# Interface edits in a minibinder against a PerC family transcriptional regulator

The target was a PerC family transcriptional regulator from Enterobacteriaceae.

Target sequence: MSIASKVLQYVIENPGCNYRDIAKAMPGTNTSTINRCLGRFYEEGKLRRDFQESTLTYYPSNQTLAETLSEEDLRTLTGLENRAQQLEAQGLYFRAASVWLKAFDMAISSTDRNRYVSRRALCLRHAGNFMTPEGRCYLAGRYVGEEK

Starting binder sequence: SNENEERLKRLQRYLALAEQAVKEGFLSPEERAASERQLREARRGLDEVARMKNPDPEIVMSMLNRAFRTMLEVIQVLEAAEAEEAERQARRNS

All structures were computed models, and all binding outcomes were predicted from them rather than measured.

## Ile75Val and Glu79Leu

The Ile75Val/Glu79Leu variant, built from the starting design, was predicted to be by far the stronger binder. On binder helix 3, Ile75 had packed against target Leu65, Ala66 and Leu69, and the smaller valine exchanged Leu69 for Asn62. Binder Glu79 had only grazed target Gln63 and Ala66, whereas leucine settled against Asn62 and Gln63, plausibly covering their side-chain carbons. Although this comparison could not separate the edits, both were carried forward in the current lead.

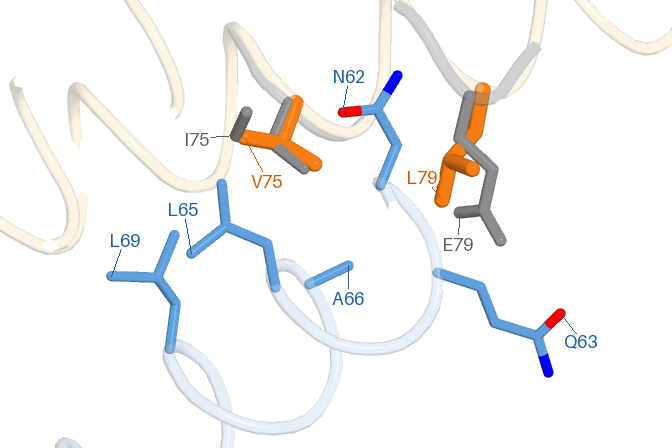
Ile75Val and Glu79Leu, with the old binder laid onto the new pose, showing old side chains in gray, new ones in orange, and target Asn62, Gln63, Leu65, Ala66 and Leu69 in blue. Each close-up shows one of several predicted models, with close polar atoms joined by dashes; the description keeps to bonds found in a majority of the models.

## Arg10Ile and Gln76Val

With Arg10Ile and Gln76Val, predicted binding became much worse. Arg10, on binder helix 1, had formed a salt bridge with target Glu72 despite lying near target Arg75, while binder Gln76 had no stable partner. The variant could not be placed reliably, so loss of that bridge was only a likely explanation.

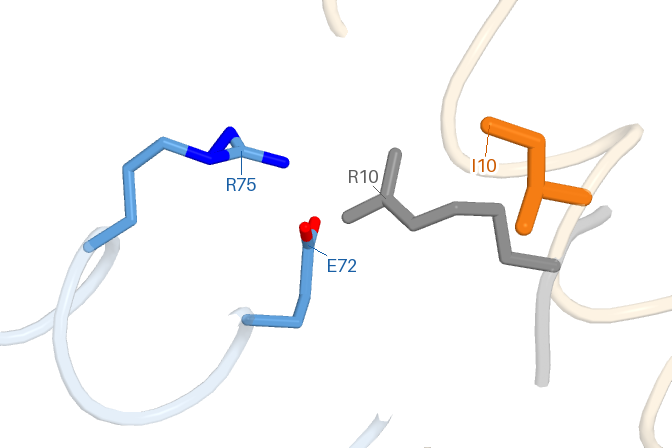
Arg10Ile with target Glu72 and Arg75.

## Leu78Val

The computation for Leu78Val gave essentially unaltered binding. Either side chain on helix 3 merely brushed target Asn62, and although binder Val75 gained contact with target Leu69, the edit was not kept.

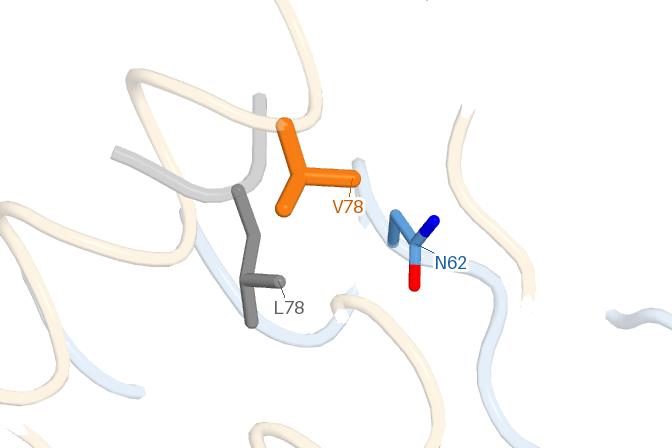
Leu78Val beside target Asn62.

## Arg7Gly

On evaluation, Arg7Gly was expected to bind about as strongly as the current lead. Helix 1 lost a salt bridge to target Glu72, while binder Tyr14 gained packing on that glutamate and binder Met61 on target Gly79. The bridge appeared dispensable, perhaps because binder Arg10 could serve the same partner, but the lead stayed unchanged.

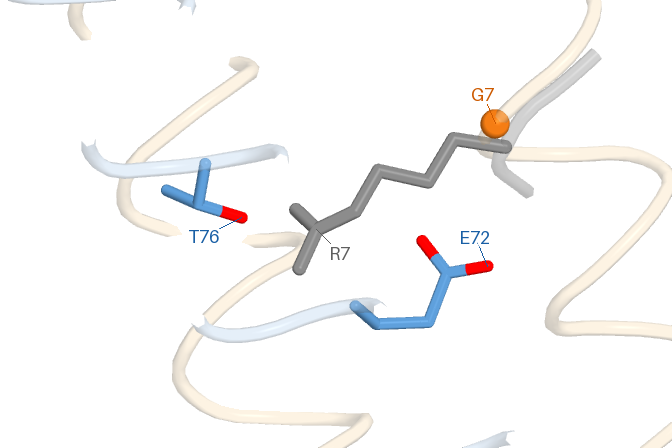
Arg7Gly with target Glu72 and Thr76.

## Arg69Ile

Predicted affinity for Arg69Ile was compromised. The arginine on helix 3 had paired with target Asp73, whereas isoleucine found no lasting contact. This suggested that the position needed a long, positively charged side chain.

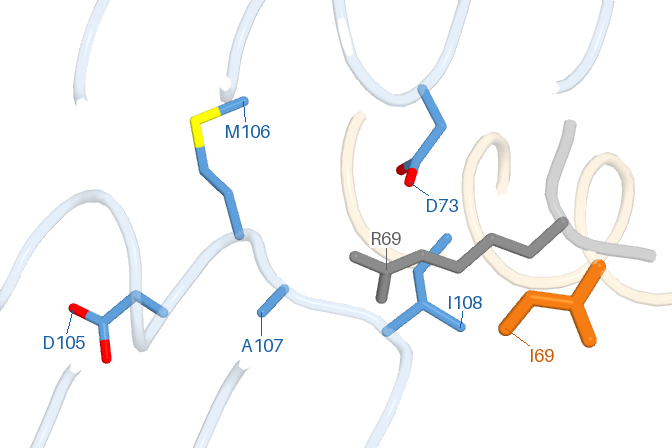
Arg69Ile with target Asp73, Asp105 and Met106.

## Arg7Ser and Met61His

Built from the current lead, the Arg7Ser/Met61His variant was modelled as neither appreciably stronger nor weaker. Serine reduced the salt bridge with target Glu72 to a glancing contact, and position 61 on binder helix 3 shifted its packing from target Met106 to Thr76. Both positions seemed tolerant, and neither edit was retained.

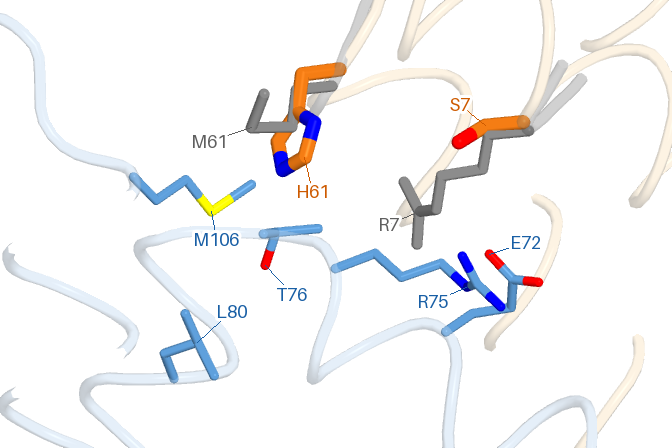
Arg7Ser and Met61His with target Glu72, Thr76 and Met106.

## Met61Glu

When it came to Met61Glu, predicted binding stayed about where it was. Packing against target Met106 gave way to a hydrogen bond with the backbone of target Leu77, possibly an even exchange. The lead kept its methionine.

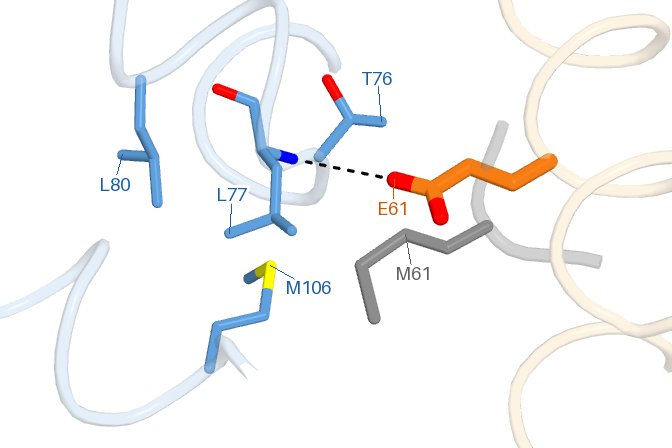
Met61Glu with target Thr76, Leu77, Leu80 and Met106.

## Leu72Asn and Leu79Asp

Far weaker binding was computed for Leu72Asn with Leu79Asp, and no dependable pose emerged. In the current lead, binder Leu72 had rested on target Ala66 and Leu69, and binder Leu79 on target Asn62 and Gln63. Polar replacements are costly to withdraw from water and probably disrupted this face of helix 3, though their separate shares were unknown.

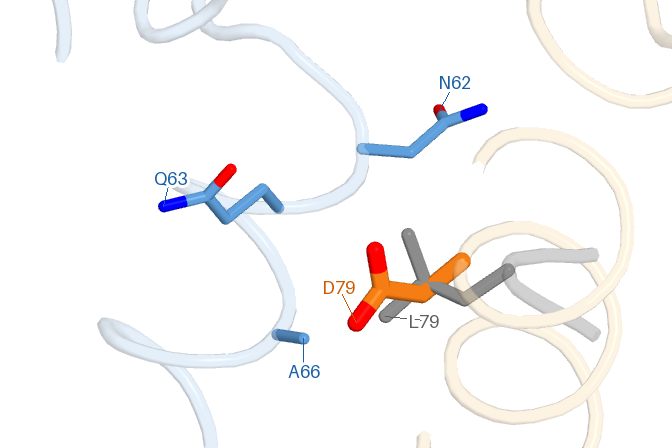
Leu79Asp with target Asn62, Gln63 and Ala66.

## Arg7Asp and Glu58Tyr

The binder carrying Arg7Asp and Glu58Tyr was predicted to bind more weakly than the current lead. Aspartate bridged to target Arg75 but placed a negative charge beside target Glu72, the former partner of this position. On helix 3, tyrosine packed against target Lys102, where glutamate had only skimmed target Met106. Since removing binder Arg7 had been tolerated, either the new repulsion or the tyrosine could have been responsible.

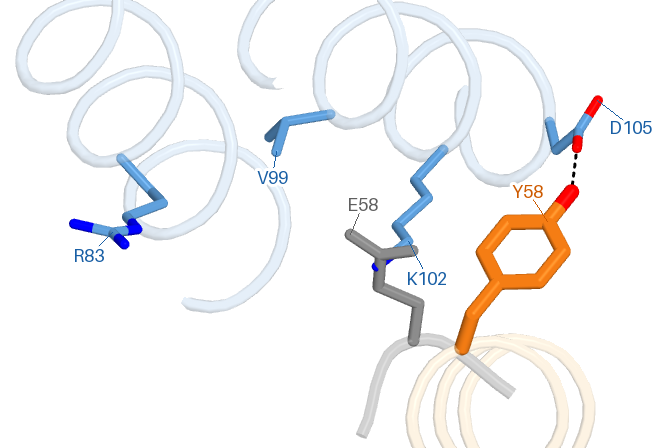
Glu58Tyr with target Arg83, Val99, Lys102 and Asp105.

## Glu3Leu and Arg69Ile

Modelled affinity for Glu3Leu with Arg69Ile was reduced. The first edit removed a marginal contact between helix 1 and target Arg75, and the second again broke the salt bridge to target Asp73. Having been harmful alone, Arg69Ile was the likelier cause.

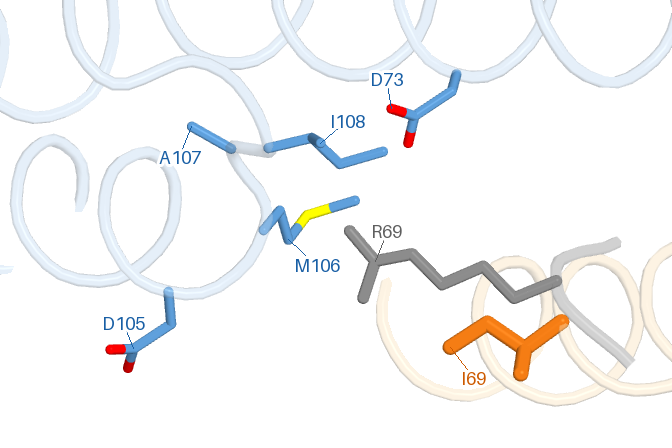
Arg69Ile near target Asp73 and Asp105 through Ile108.

## Gln89Arg

The Gln89Arg variant was predicted to be about equal to the current lead as a binder. Near the end of helix 3, neither residue engaged the target consistently, and the edit was set aside.

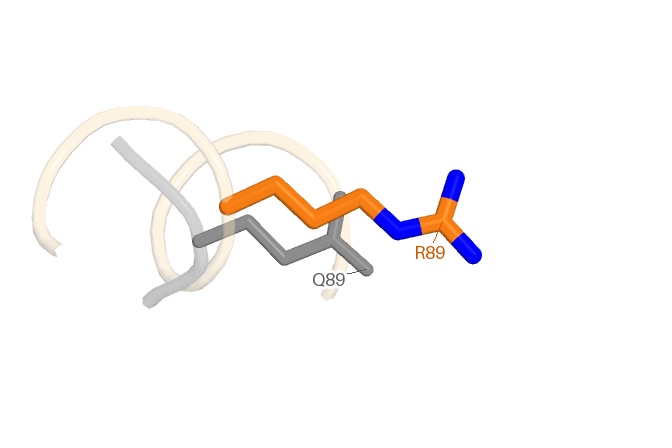
Gln89Arg, with no target residue close enough to be drawn.

## Leu79Asn

With Leu79Asn, computed binding became much worse. Asparagine, similar in size to leucine but polar, scarcely reached target Asn62 and Gln63, and a new contact between binder Val75 and target Leu69 did not compensate. This single edit implied that nonpolar packing at position 79 mattered greatly, consistent with the poorer variants bearing glutamate or aspartate there.

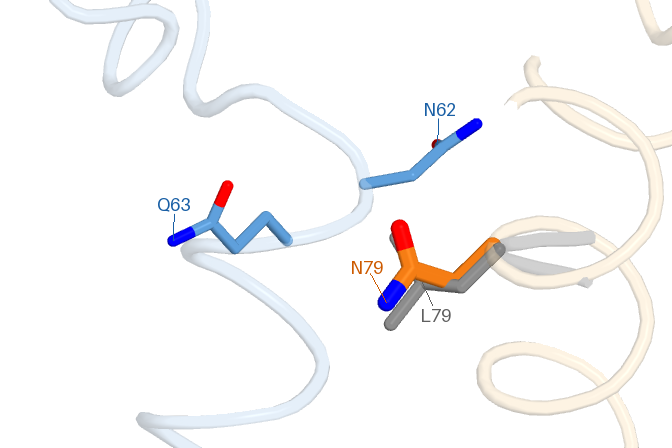
Leu79Asn with target Asn62 and Gln63, the old binder laid onto the new pose.

## Leu17Met and Leu72Arg

Weaker binding was computed for Leu17Met with Leu72Arg. On helix 1, methionine kept contact with target Pro60 and Leu65 but exchanged Pro15 for Ile12. Arginine gave up packing on target Ala66 and Leu69 for a salt bridge with target Asp73. Binder Tyr14 also shifted from target Leu65 to Glu72, while binder Val75 gained target Leu69. The new contacts apparently failed to repay the lost hydrophobic packing, although neither edit was tested alone.

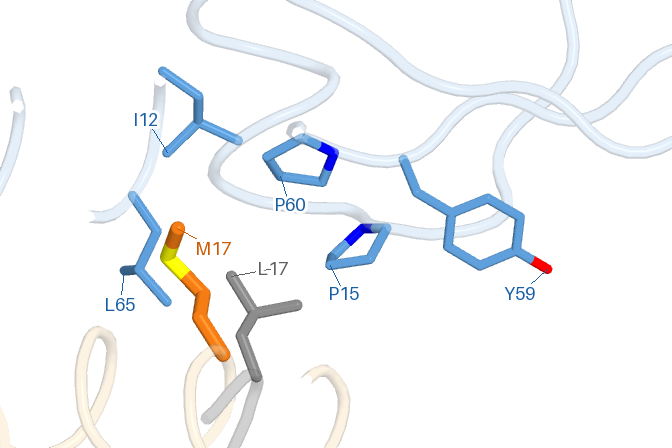
Leu17Met with target Ile12, Pro15, Pro60 and Leu65.

## Glu58Asp and Arg69Phe

On evaluation, the Glu58Asp/Arg69Phe variant was expected to bind far more weakly than the current lead. The shorter aspartate lost a faint contact with target Met106, while phenylalanine packed on that methionine in place of the bridge to target Asp73. A hydrophobic residue again seemed a poor substitute for binder Arg69, though Glu58Asp may have added to the loss.

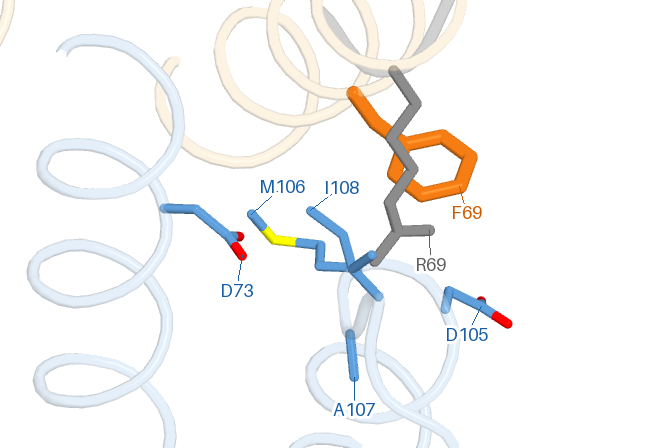
Arg69Phe with target Asp73, Met106 and Ile108.

## Arg7Thr and Leu17Lys

Predicted affinity for Arg7Thr with Leu17Lys was severely compromised, and the complex could not be modelled with confidence. The bridge from binder Arg7 to target Glu72 had already appeared expendable. Suspicion therefore fell on lysine, which would bring a charge into the nonpolar patch of target Pro15, Pro60 and Leu65 that leucine had covered.

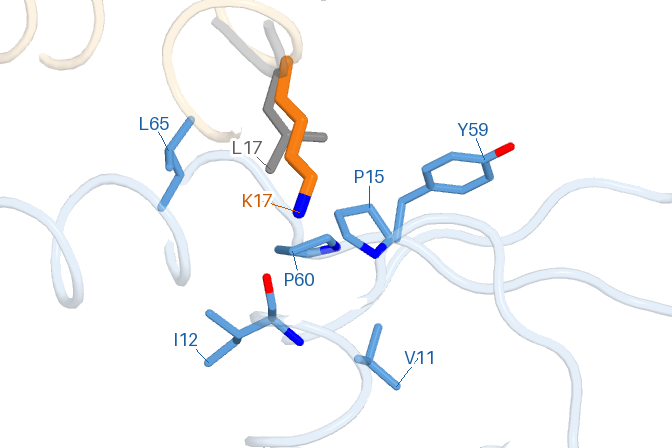
Leu17Lys laid onto the earlier design's pose, with target Ile12, Pro15, Pro60 and Leu65.

## Phe68Asn

The Phe68Asn variant, built from the current lead, was predicted to be the stronger binder. On helix 3, phenylalanine had lain against the acidic target residues Glu72 and Asp73. Asparagine instead formed hydrogen bonds with target Asp73 and the backbone of target Leu69, while binder Tyr14 gained packing on target Glu72. An amide probably suited this polar surface better than an aromatic ring, and the edit was kept.

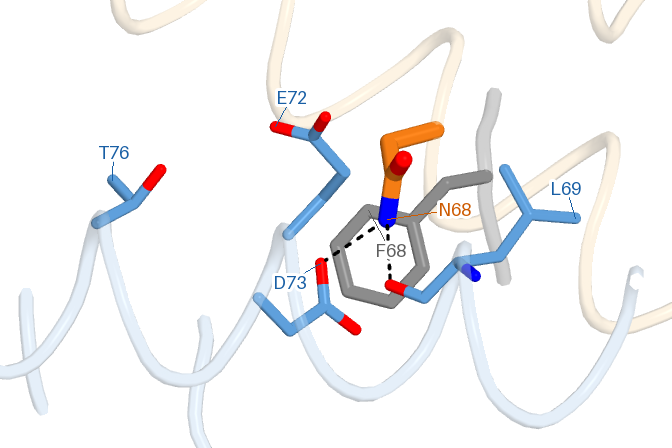
Phe68Asn with target Leu69, Glu72, Asp73 and Thr76.

## Ile75Val, Glu79Leu and Phe68Asn together

The best design overall carried Ile75Val, Glu79Leu and Phe68Asn. Its interface was modelled with confidence, and its predicted binding far exceeded that of the starting design.

Final binder sequence: SNENEERLKRLQRYLALAEQAVKEGFLSPEERAASERQLREARRGLDEVARMKNPDPEIVMSMLNRANRTMLEVVQVLLAAEAEEAERQARRNS

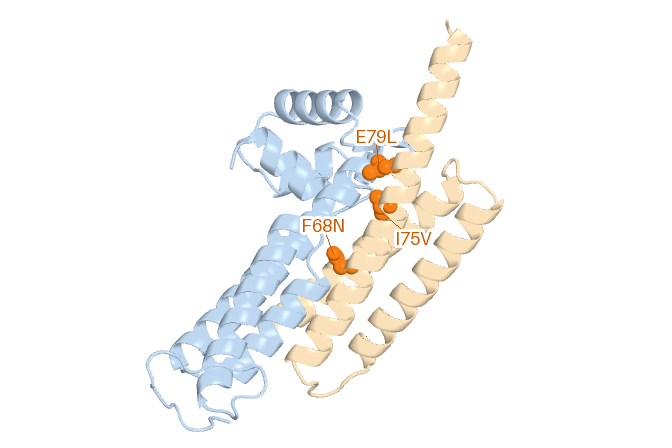
The final complex, with the target in pale blue, the binder in pale orange and the side chains that differ from the start as orange spheres.

The predictions favored a nonpolar face spanning binder helices 1 and 3. Leu17 covered target Pro15, Pro60 and Leu65, while binder Tyr14, Met71, Leu72 and Val75 gathered around target Leu65, Ala66 and Leu69, although Tyr14 and Met71 were never varied. The clearest preference was for leucine at binder position 79, against target Asn62 and Gln63.

Around target Glu72 and Asp73, the predictions favored polar partners: asparagine at binder position 68, arginine at 69 and probably arginine at 10. In the final model, Arg69 bonded to the backbone of target Met106 instead of Asp73, so its value may have extended beyond one salt bridge. Binder Glu58 paired with target Lys102, and binder Glu82 hydrogen-bonded to target Asn62.

Binder positions 7, 61, 78 and 89 allowed some latitude. The predictions argued against polar residues at 79 and hydrophobic ones at 69 and, on the weaker evidence of paired edits, against a charge at 17, a polar or charged residue at 72, and an acid at 7 beside target Glu72.